Nanobody mutants against molybdopterin converting factor subunit 1

An exposed methionine on a β-strand marked the modelled binding site, with other hydrophobic strand residues beside it and charged loops around them. The target was molybdopterin converting factor subunit 1 from Pseudomonadota, and the binder was a 121-residue nanobody (VHH). All structures and changes in binding came from computation, not measurement.

Target sequence: MVKLMYFAQLAETLDCTSEQVTLPVSVGNVSQLVDWLGRREDACWKALAGDKVAVMVNRQPSGPETAIKDGDEIAFIPERLK

Starting binder: QLQLVETGGGLVKPGGSLRLSCVVSGFSIEEYFMAWVRQAPGKELEWVSSIIVGLGFIYYEDSVKGRFTISTDNAKNTLYLQMSSLKPEDTAVYYCARIRFYYYRPTLDHWGQGTQVTVSS

Predicted starting complex, target first:
Amino acid sequence: MVKLMYFAQLAETLDCTSEQVTLPVSVGNVSQLVDWLGRREDACWKALAGDKVAVMVNRQPSGPETAIKDGDEIAFIPERLK
Amino acid sequence: QLQLVETGGGLVKPGGSLRLSCVVSGFSIEEYFMAWVRQAPGKELEWVSSIIVGLGFIYYEDSVKGRFTISTDNAKNTLYLQMSSLKPEDTAVYYCARIRFYYYRPTLDHWGQGTQVTVSS
Repeated sequence: MVKLMYFAQLAETLDCTSEQVTLPVSVGNVSQLVDWLGRREDACWKALAGDKVAVMVNRQPSGPETAIKDGDEIAFIPERLK
Repeated sequence: QLQLVETGGGLVKPGGSLRLSCVVSGFSIEEYFMAWVRQAPGKELEWVSSIIVGLGFIYYEDSVKGRFTISTDNAKNTLYLQMSSLKPEDTAVYYCARIRFYYYRPTLDHWGQGTQVTVSS
């Protein structure tokens, strides 16, 4: 299981601040995680695919190829917090 | 224009302390992700610490956790790195940098000239 957290205006758009999920075996990195979340029925989840969204894995700034493993903490943060 | 100026480096014995400063002009450190990175001779660039001032989020690389403290003075638009219990392995040029993201990819889009820290017995 991994913990997902959504900050600032992303939390508002998604109406969600955090969740724990079990990832399918096909999701092993950040870009795959974003794609998987964006397949949710509510189209608001496609907001995570924006070009000004920072992703942190275990509080470290991370890129699309960054690996995700069980127990990881993933944060989605707008680049500018206004 | 955009400018980041690091100061405070020097020569210090193992176990010593230094405080690095980074004065920023041209943008507000409160609006961006900011970092200290370092490069030892012949080595790749290494993350040291980062801060998201607006959220109070702070990251430390494991090798410096408990010894280094990142902080800011937002009124002076200045980033600090307080280093204590310094080791020879901490010898490097230290840079203050701004992080931008392009489709999750972190990029250091601006950084200063760096300040040399040398830890030698």

Residues were numbered sequentially along each chain, not by an antibody scheme. Each mutant was made from and compared with the template, meaning the best binder up to that point. All mutations were in the binder, and target residues are labelled as such.

1. E31→N + F101→P removed a charge from CDR1 and an aromatic ring from CDR3. The starting template could not be placed reliably on the target, so the old contacts were unknown. In terms of binding, the pair presumably made the binder inferior to the template. The mutant could not be placed either. Proline may have distorted CDR3, but the two effects were not separated.

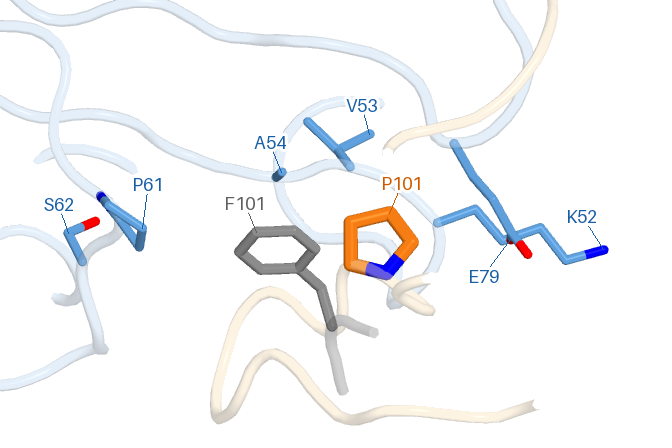
F101→P, with the old side chain in gray, the new one in orange and target residues, including A54, P61 and E79, in blue. Each close-up shows one of several predicted models, with close polar atoms joined by dashes; a bond that most other predictions lack is treated as absent in the text.

2. E31→D shortened an acidic CDR1 side chain whose partners were unknown. The model indicated essentially unaltered binding, and the template was kept. No dependable pose emerged, though a small effect was reasonable for a swap that preserved the charge.

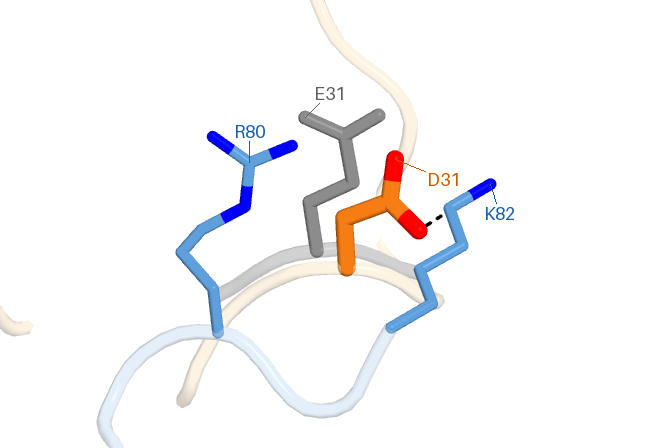
E31→D with target residues R80 and K82.

3. R100→E reversed a charge in CDR3, where the arginine had no assigned contacts. The predicted effect was about neutral for binding, and the mutation was not retained. This mutant did have a credible pose, with E100 forming a salt bridge to target K52 while lying against target E79. Attraction to the lysine may have been offset by repulsion from the glutamate.

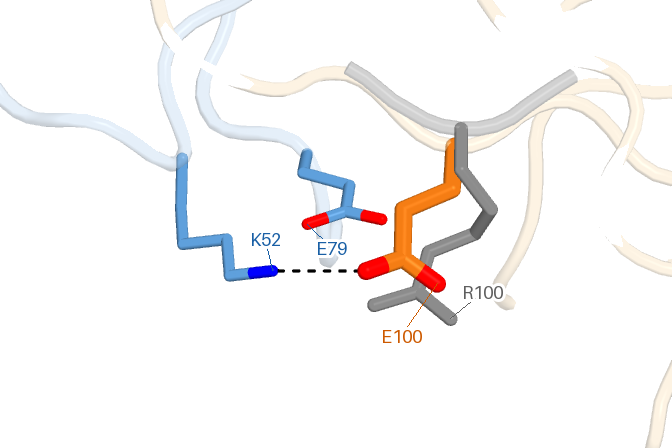
R100→E with target residues K52 and E79.

4. P106→S put a small polar residue in place of a CDR3 proline with undetermined contacts. It amounted to a predicted downgrade to binding. With no trustworthy pose, contacts could not explain this, although losing the proline ring might have loosened the loop.

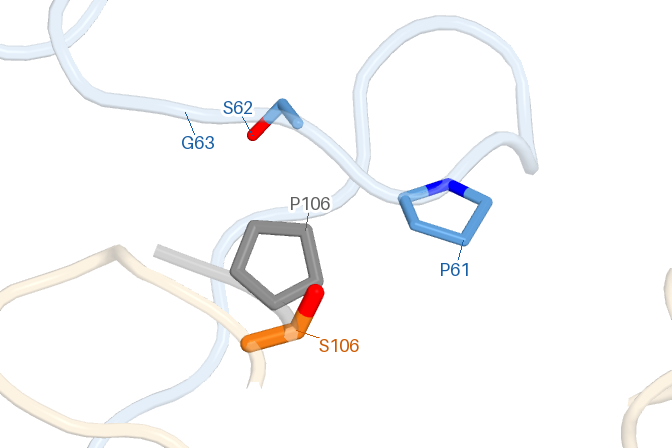
P106→S with target residues P61, S62 and G63.

5. Y59→S + Y104→E replaced tyrosines in CDR2 and CDR3, neither with known partners. All told, this mutant was expected to bind more weakly than the template. Its placement stayed uncertain, and the cost could have come from either lost ring or from the added negative charge.

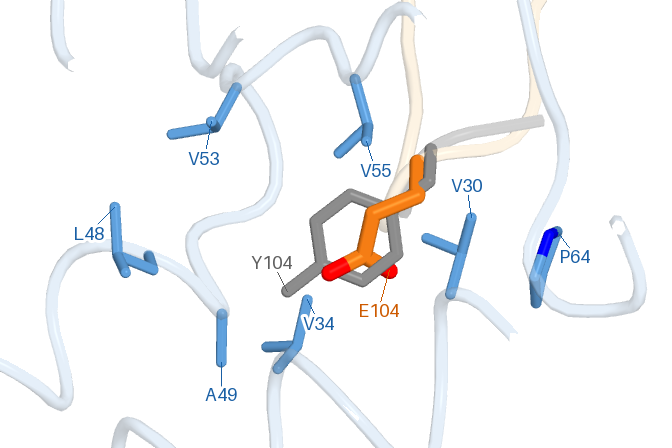
Y104→E with target residues including L48, A49, V53 and P64.

6. P106→I exchanged the same proline, still without assigned contacts, for a branched hydrophobic residue. In the prediction it appeared to compromise binding, and again no pose was reliable. Since polar and hydrophobic replacements both fared worse, the shape or rigidity of proline probably mattered.

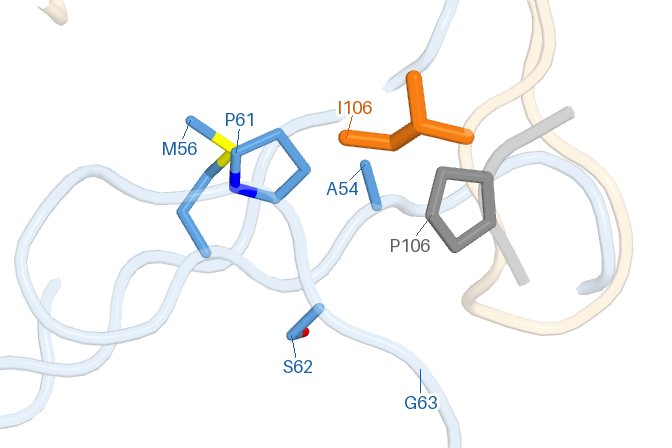
P106→I with target residues including M56, P61 and S62.

7. Y103→N + Y104→K replaced adjacent CDR3 tyrosines, of unknown contacts, with an amide and an amine. For predicted binding, this made the binder far superior to the template, and both mutations were carried forward. The pose was now well defined, with a backbone hydrogen bond between N103 and target D51. K104 hydrogen-bonded to the backbone of target L48, G50 and V53 and rested against target A49 and P64. Its amine plausibly suited carbonyls left exposed where a target helix ended, although neither mutation was tested alone.

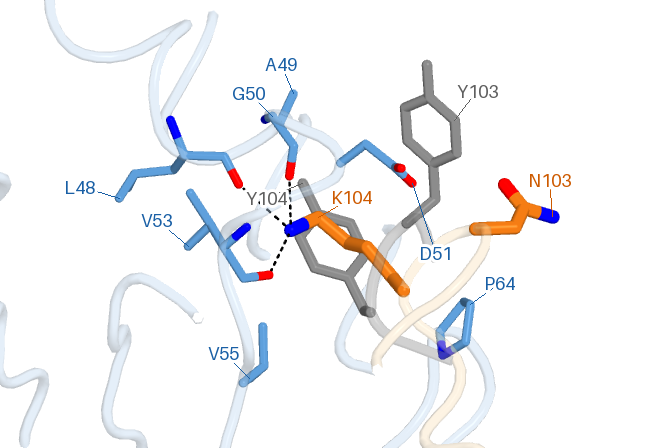
Y103→N + Y104→K with target residues including L48, G50, D51 and V53.

8. G54→L + K104→Y enlarged a CDR2 glycine that only grazed target L81 and replaced the lysine bonded to the backbone of target L48, G50 and V53. The model returned severely impaired binding, and the pose became unreliable. Tyrosine probably could not reproduce the amine's hydrogen bonds, while leucine may also have strained or crowded CDR2.

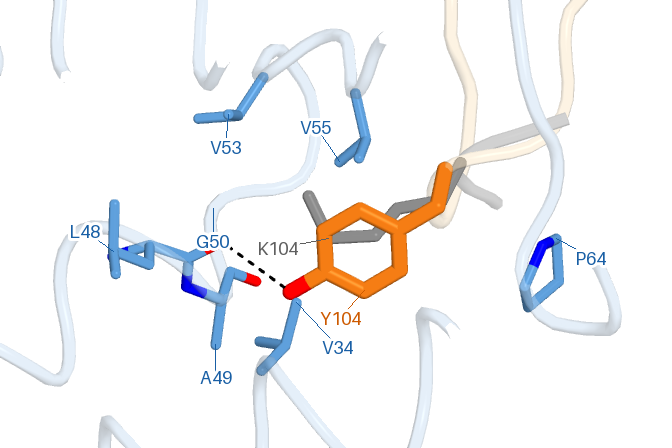
K104→Y with target residues including L48, G50, V53 and P64.

9. F57→M changed a CDR2 ring that lay against target F7, M56, R59, A75 and I77. The computed effect was favorable for binding, and this mutant became the template. M57 kept those partners except target A75, and binder F101 gained contact with target M56, the exposed methionine. A flexible hydrophobic chain may have fitted this patch better than a rigid ring, letting CDR3 settle alongside it.

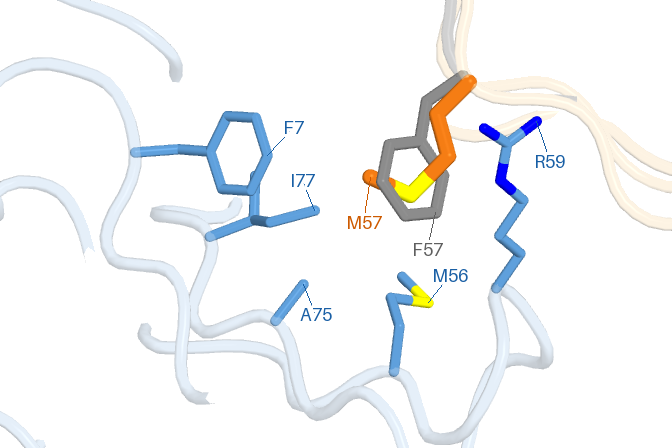
F57→M with target residues F7, M56, R59, A75 and I77.

10. I99→V + F101→I altered two CDR3 residues. I99 had only brushed target P61 and E79, whereas F101 had covered target A54, M56, P61 and E79 and made a backbone hydrogen bond with that glutamate. The pair counted as a large downgrade to predicted binding. The mutant could not be placed with confidence. Loss of the well-connected ring was the likelier cause, though valine may have contributed.

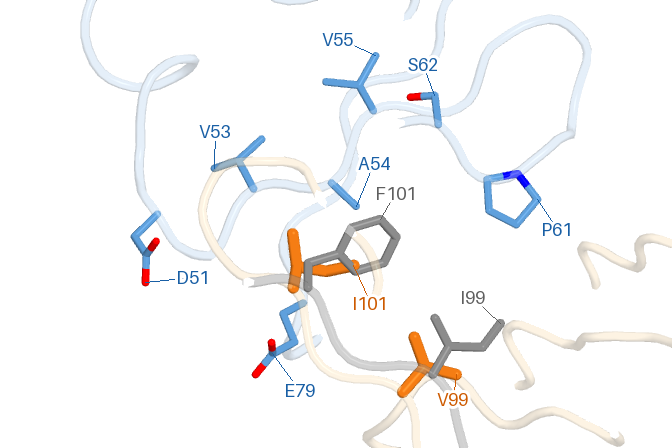
I99→V + F101→I with target residues including A54, P61 and E79.

11. Y32→L + N103→D changed a CDR1 residue in marginal contact with target R80 and a CDR3 residue in marginal contact with target P64. Overall, the mutant was predicted to bind more strongly, and it became the template. L32 had no persistent target contact, and D103 still only skimmed target P64. Elsewhere, binder S50 met target P61 and binder Y59 hydrogen-bonded to target Q60, while binder F33, R100 and K104 lost packing against target I77, E79 and A49, respectively. This suggested a small shift in seating, but the mutated residues' own contacts did not explain the gain.

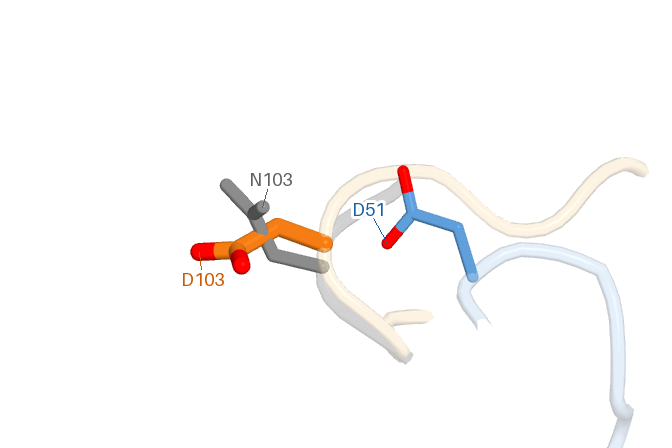
N103→D with target residue D51.

12. I52→W + I58→Y put large aromatics into CDR2, where I52 had rested on target M56 and I58 had scarcely reached target R59. According to the model, the pair appeared to compromise binding heavily. W52 spread across target A54, M56, I77 and E79, while Y58 remained peripheral. Binder F33 traded target A54 and E79 for target P61, which binder S50 no longer reached. The tryptophan probably won its contacts by displacing well-seated neighbors.

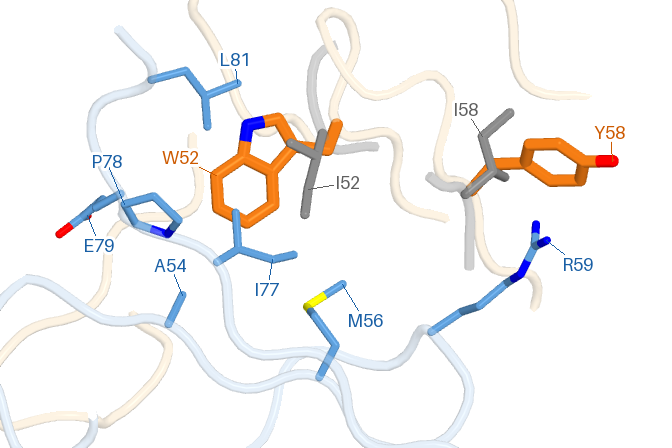
I52→W + I58→Y with target residues including A54, M56, R59, I77 and E79.

13. F33→R + L55→Y replaced a CDR1 ring lying on target A54, M56 and E79 and a CDR2 leucine nestled against target F7, I77 and L81. In modelled binding, the mutant was far inferior to the template, and it had no dependable pose. Burying a charge against the hydrophobic strand, crowding the leucine's site, or both could have been responsible.

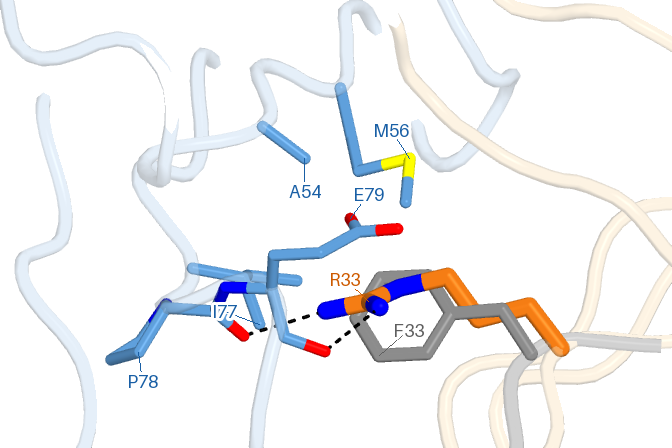
F33→R with target residues including A54, M56 and E79.

14. E31→D + K104→Y shortened a glutamate that just reached target E79 and removed the lysine that bonded to the target backbone and leaned on target P64. The calculation showed impaired binding. D31 made no lasting contact, and Y104 lay against target V34 and P64 without the lysine's hydrogen bonds. Position 104 was the likelier cause, since E31→D alone had been neutral, albeit on an earlier template.

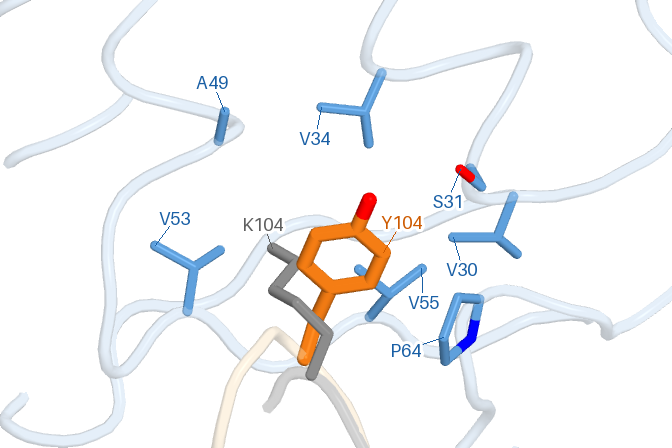
K104→Y with target residues including V34, A49, V53 and P64.

15. M57→E + F101→I changed the methionine touching target F7, M56, R59 and I77 and the ring covering target A54, M56, P61 and E79. The predicted effect was strongly unfavorable for binding, and no new contacts could be assigned. Despite the nearby target R59, a carboxylate probably suited this largely nonpolar patch poorly, though losing F101 might have sufficed.

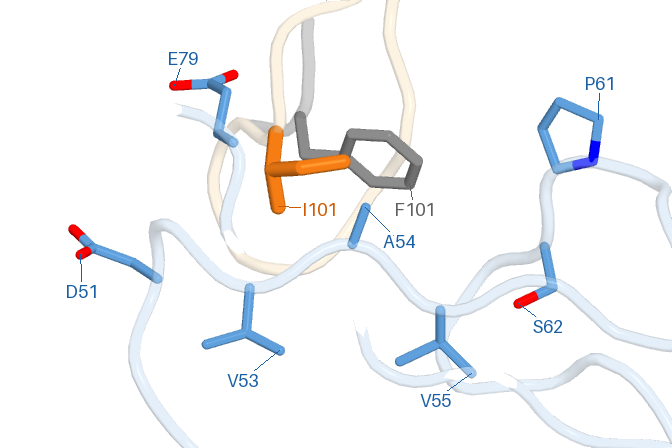
F101→I with target residues including A54, P61 and E79.

16. D103→N + K104→Y restored an amide at a position lightly touching target P64 and swapped out the lysine bonded to target L48, G50 and V53. It represented a downgrade to expected binding. N103 grazed target D51 and P64, and Y104 sat against target V34, A49 and P64. As in mutant 14, aromatic packing seemed a poor substitute for hydrogen bonds to the backbone, although position 103 may have shared the cost.

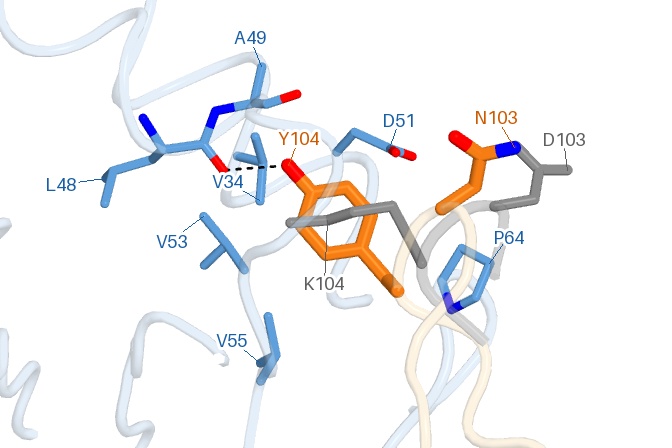
D103→N + K104→Y with target residues including V34, A49, D51 and P64.

17. F101→V, on its own, shrank the side chain spanning target A54, M56, P61 and E79. All told, the mutant was predicted to bind far more weakly, and its pose was uncertain. Valine was probably too short to bridge the strand and the flanking loops. This single mutation supported the view that losing the ring had also hurt mutants 1, 10 and 15.

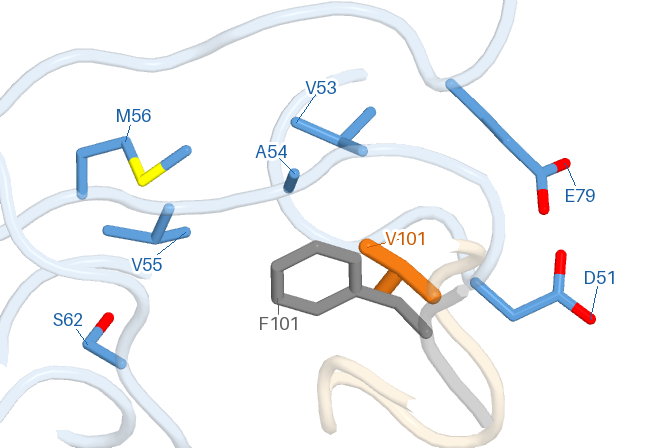
F101→V with target residues including A54, M56 and E79.

The best design was mutant 11, which carried Y32→L + F57→M + Y103→D + Y104→K relative to the start. It was predicted to bind far better than the starting binder, with a confidently modelled interface.

Final binder: QLQLVETGGGLVKPGGSLRLSCVVSGFSIEELFMAWVRQAPGKELEWVSSIIVGLGMIYYEDSVKGRFTISTDNAKNTLYLQMSSLKPEDTAVYYCARIRFYDKRPTLDHWGQGTQVTVSS

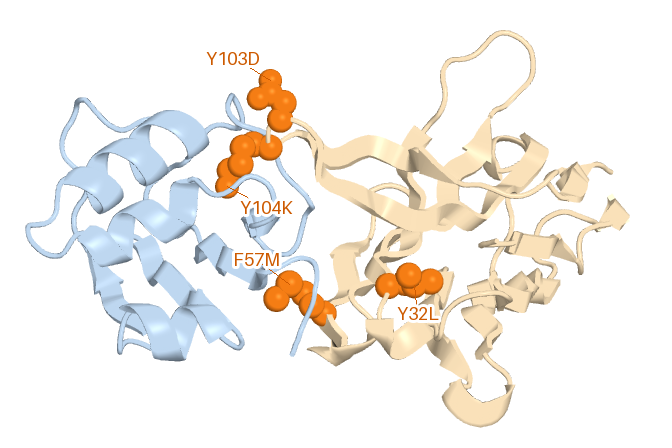
The whole final complex, with the target in pale blue, the binder in pale orange and the side chains that differ from the start as orange spheres.

The predictions favored a binder that covered target M56 and its neighbors with closely fitted hydrophobic side chains. Single mutations gave the clearest evidence, supporting phenylalanine at binder position 101 and methionine over phenylalanine at 57. Binder F33, I52 and L55 completed this cover, which extended to target F7 and I77. Beside it, binder W47, S50 and P106 gathered around target P61, and proline was preferred to both alternatives tried at 106.

At the rim, the predictions favored lysine at binder position 104, donating hydrogen bonds to the backbone of target L48, G50 and V53, although it was only ever changed alongside another residue. Leucine at 32 and aspartate at 103 were favored as a pair. Binder Y59 hydrogen-bonded to target Q60, and binder R105 and R100 formed salt bridges with target E65 and E79, respectively. Either charge seemed tolerated at 100 on the starting template, perhaps because target K52 also lay close.

The models disfavored smaller aliphatic residues at 101 and every mutant that returned tyrosine to 104. On the weaker evidence of paired mutations, they also argued against charges at 33 or 57 and extra bulk at 52, 54 or 55.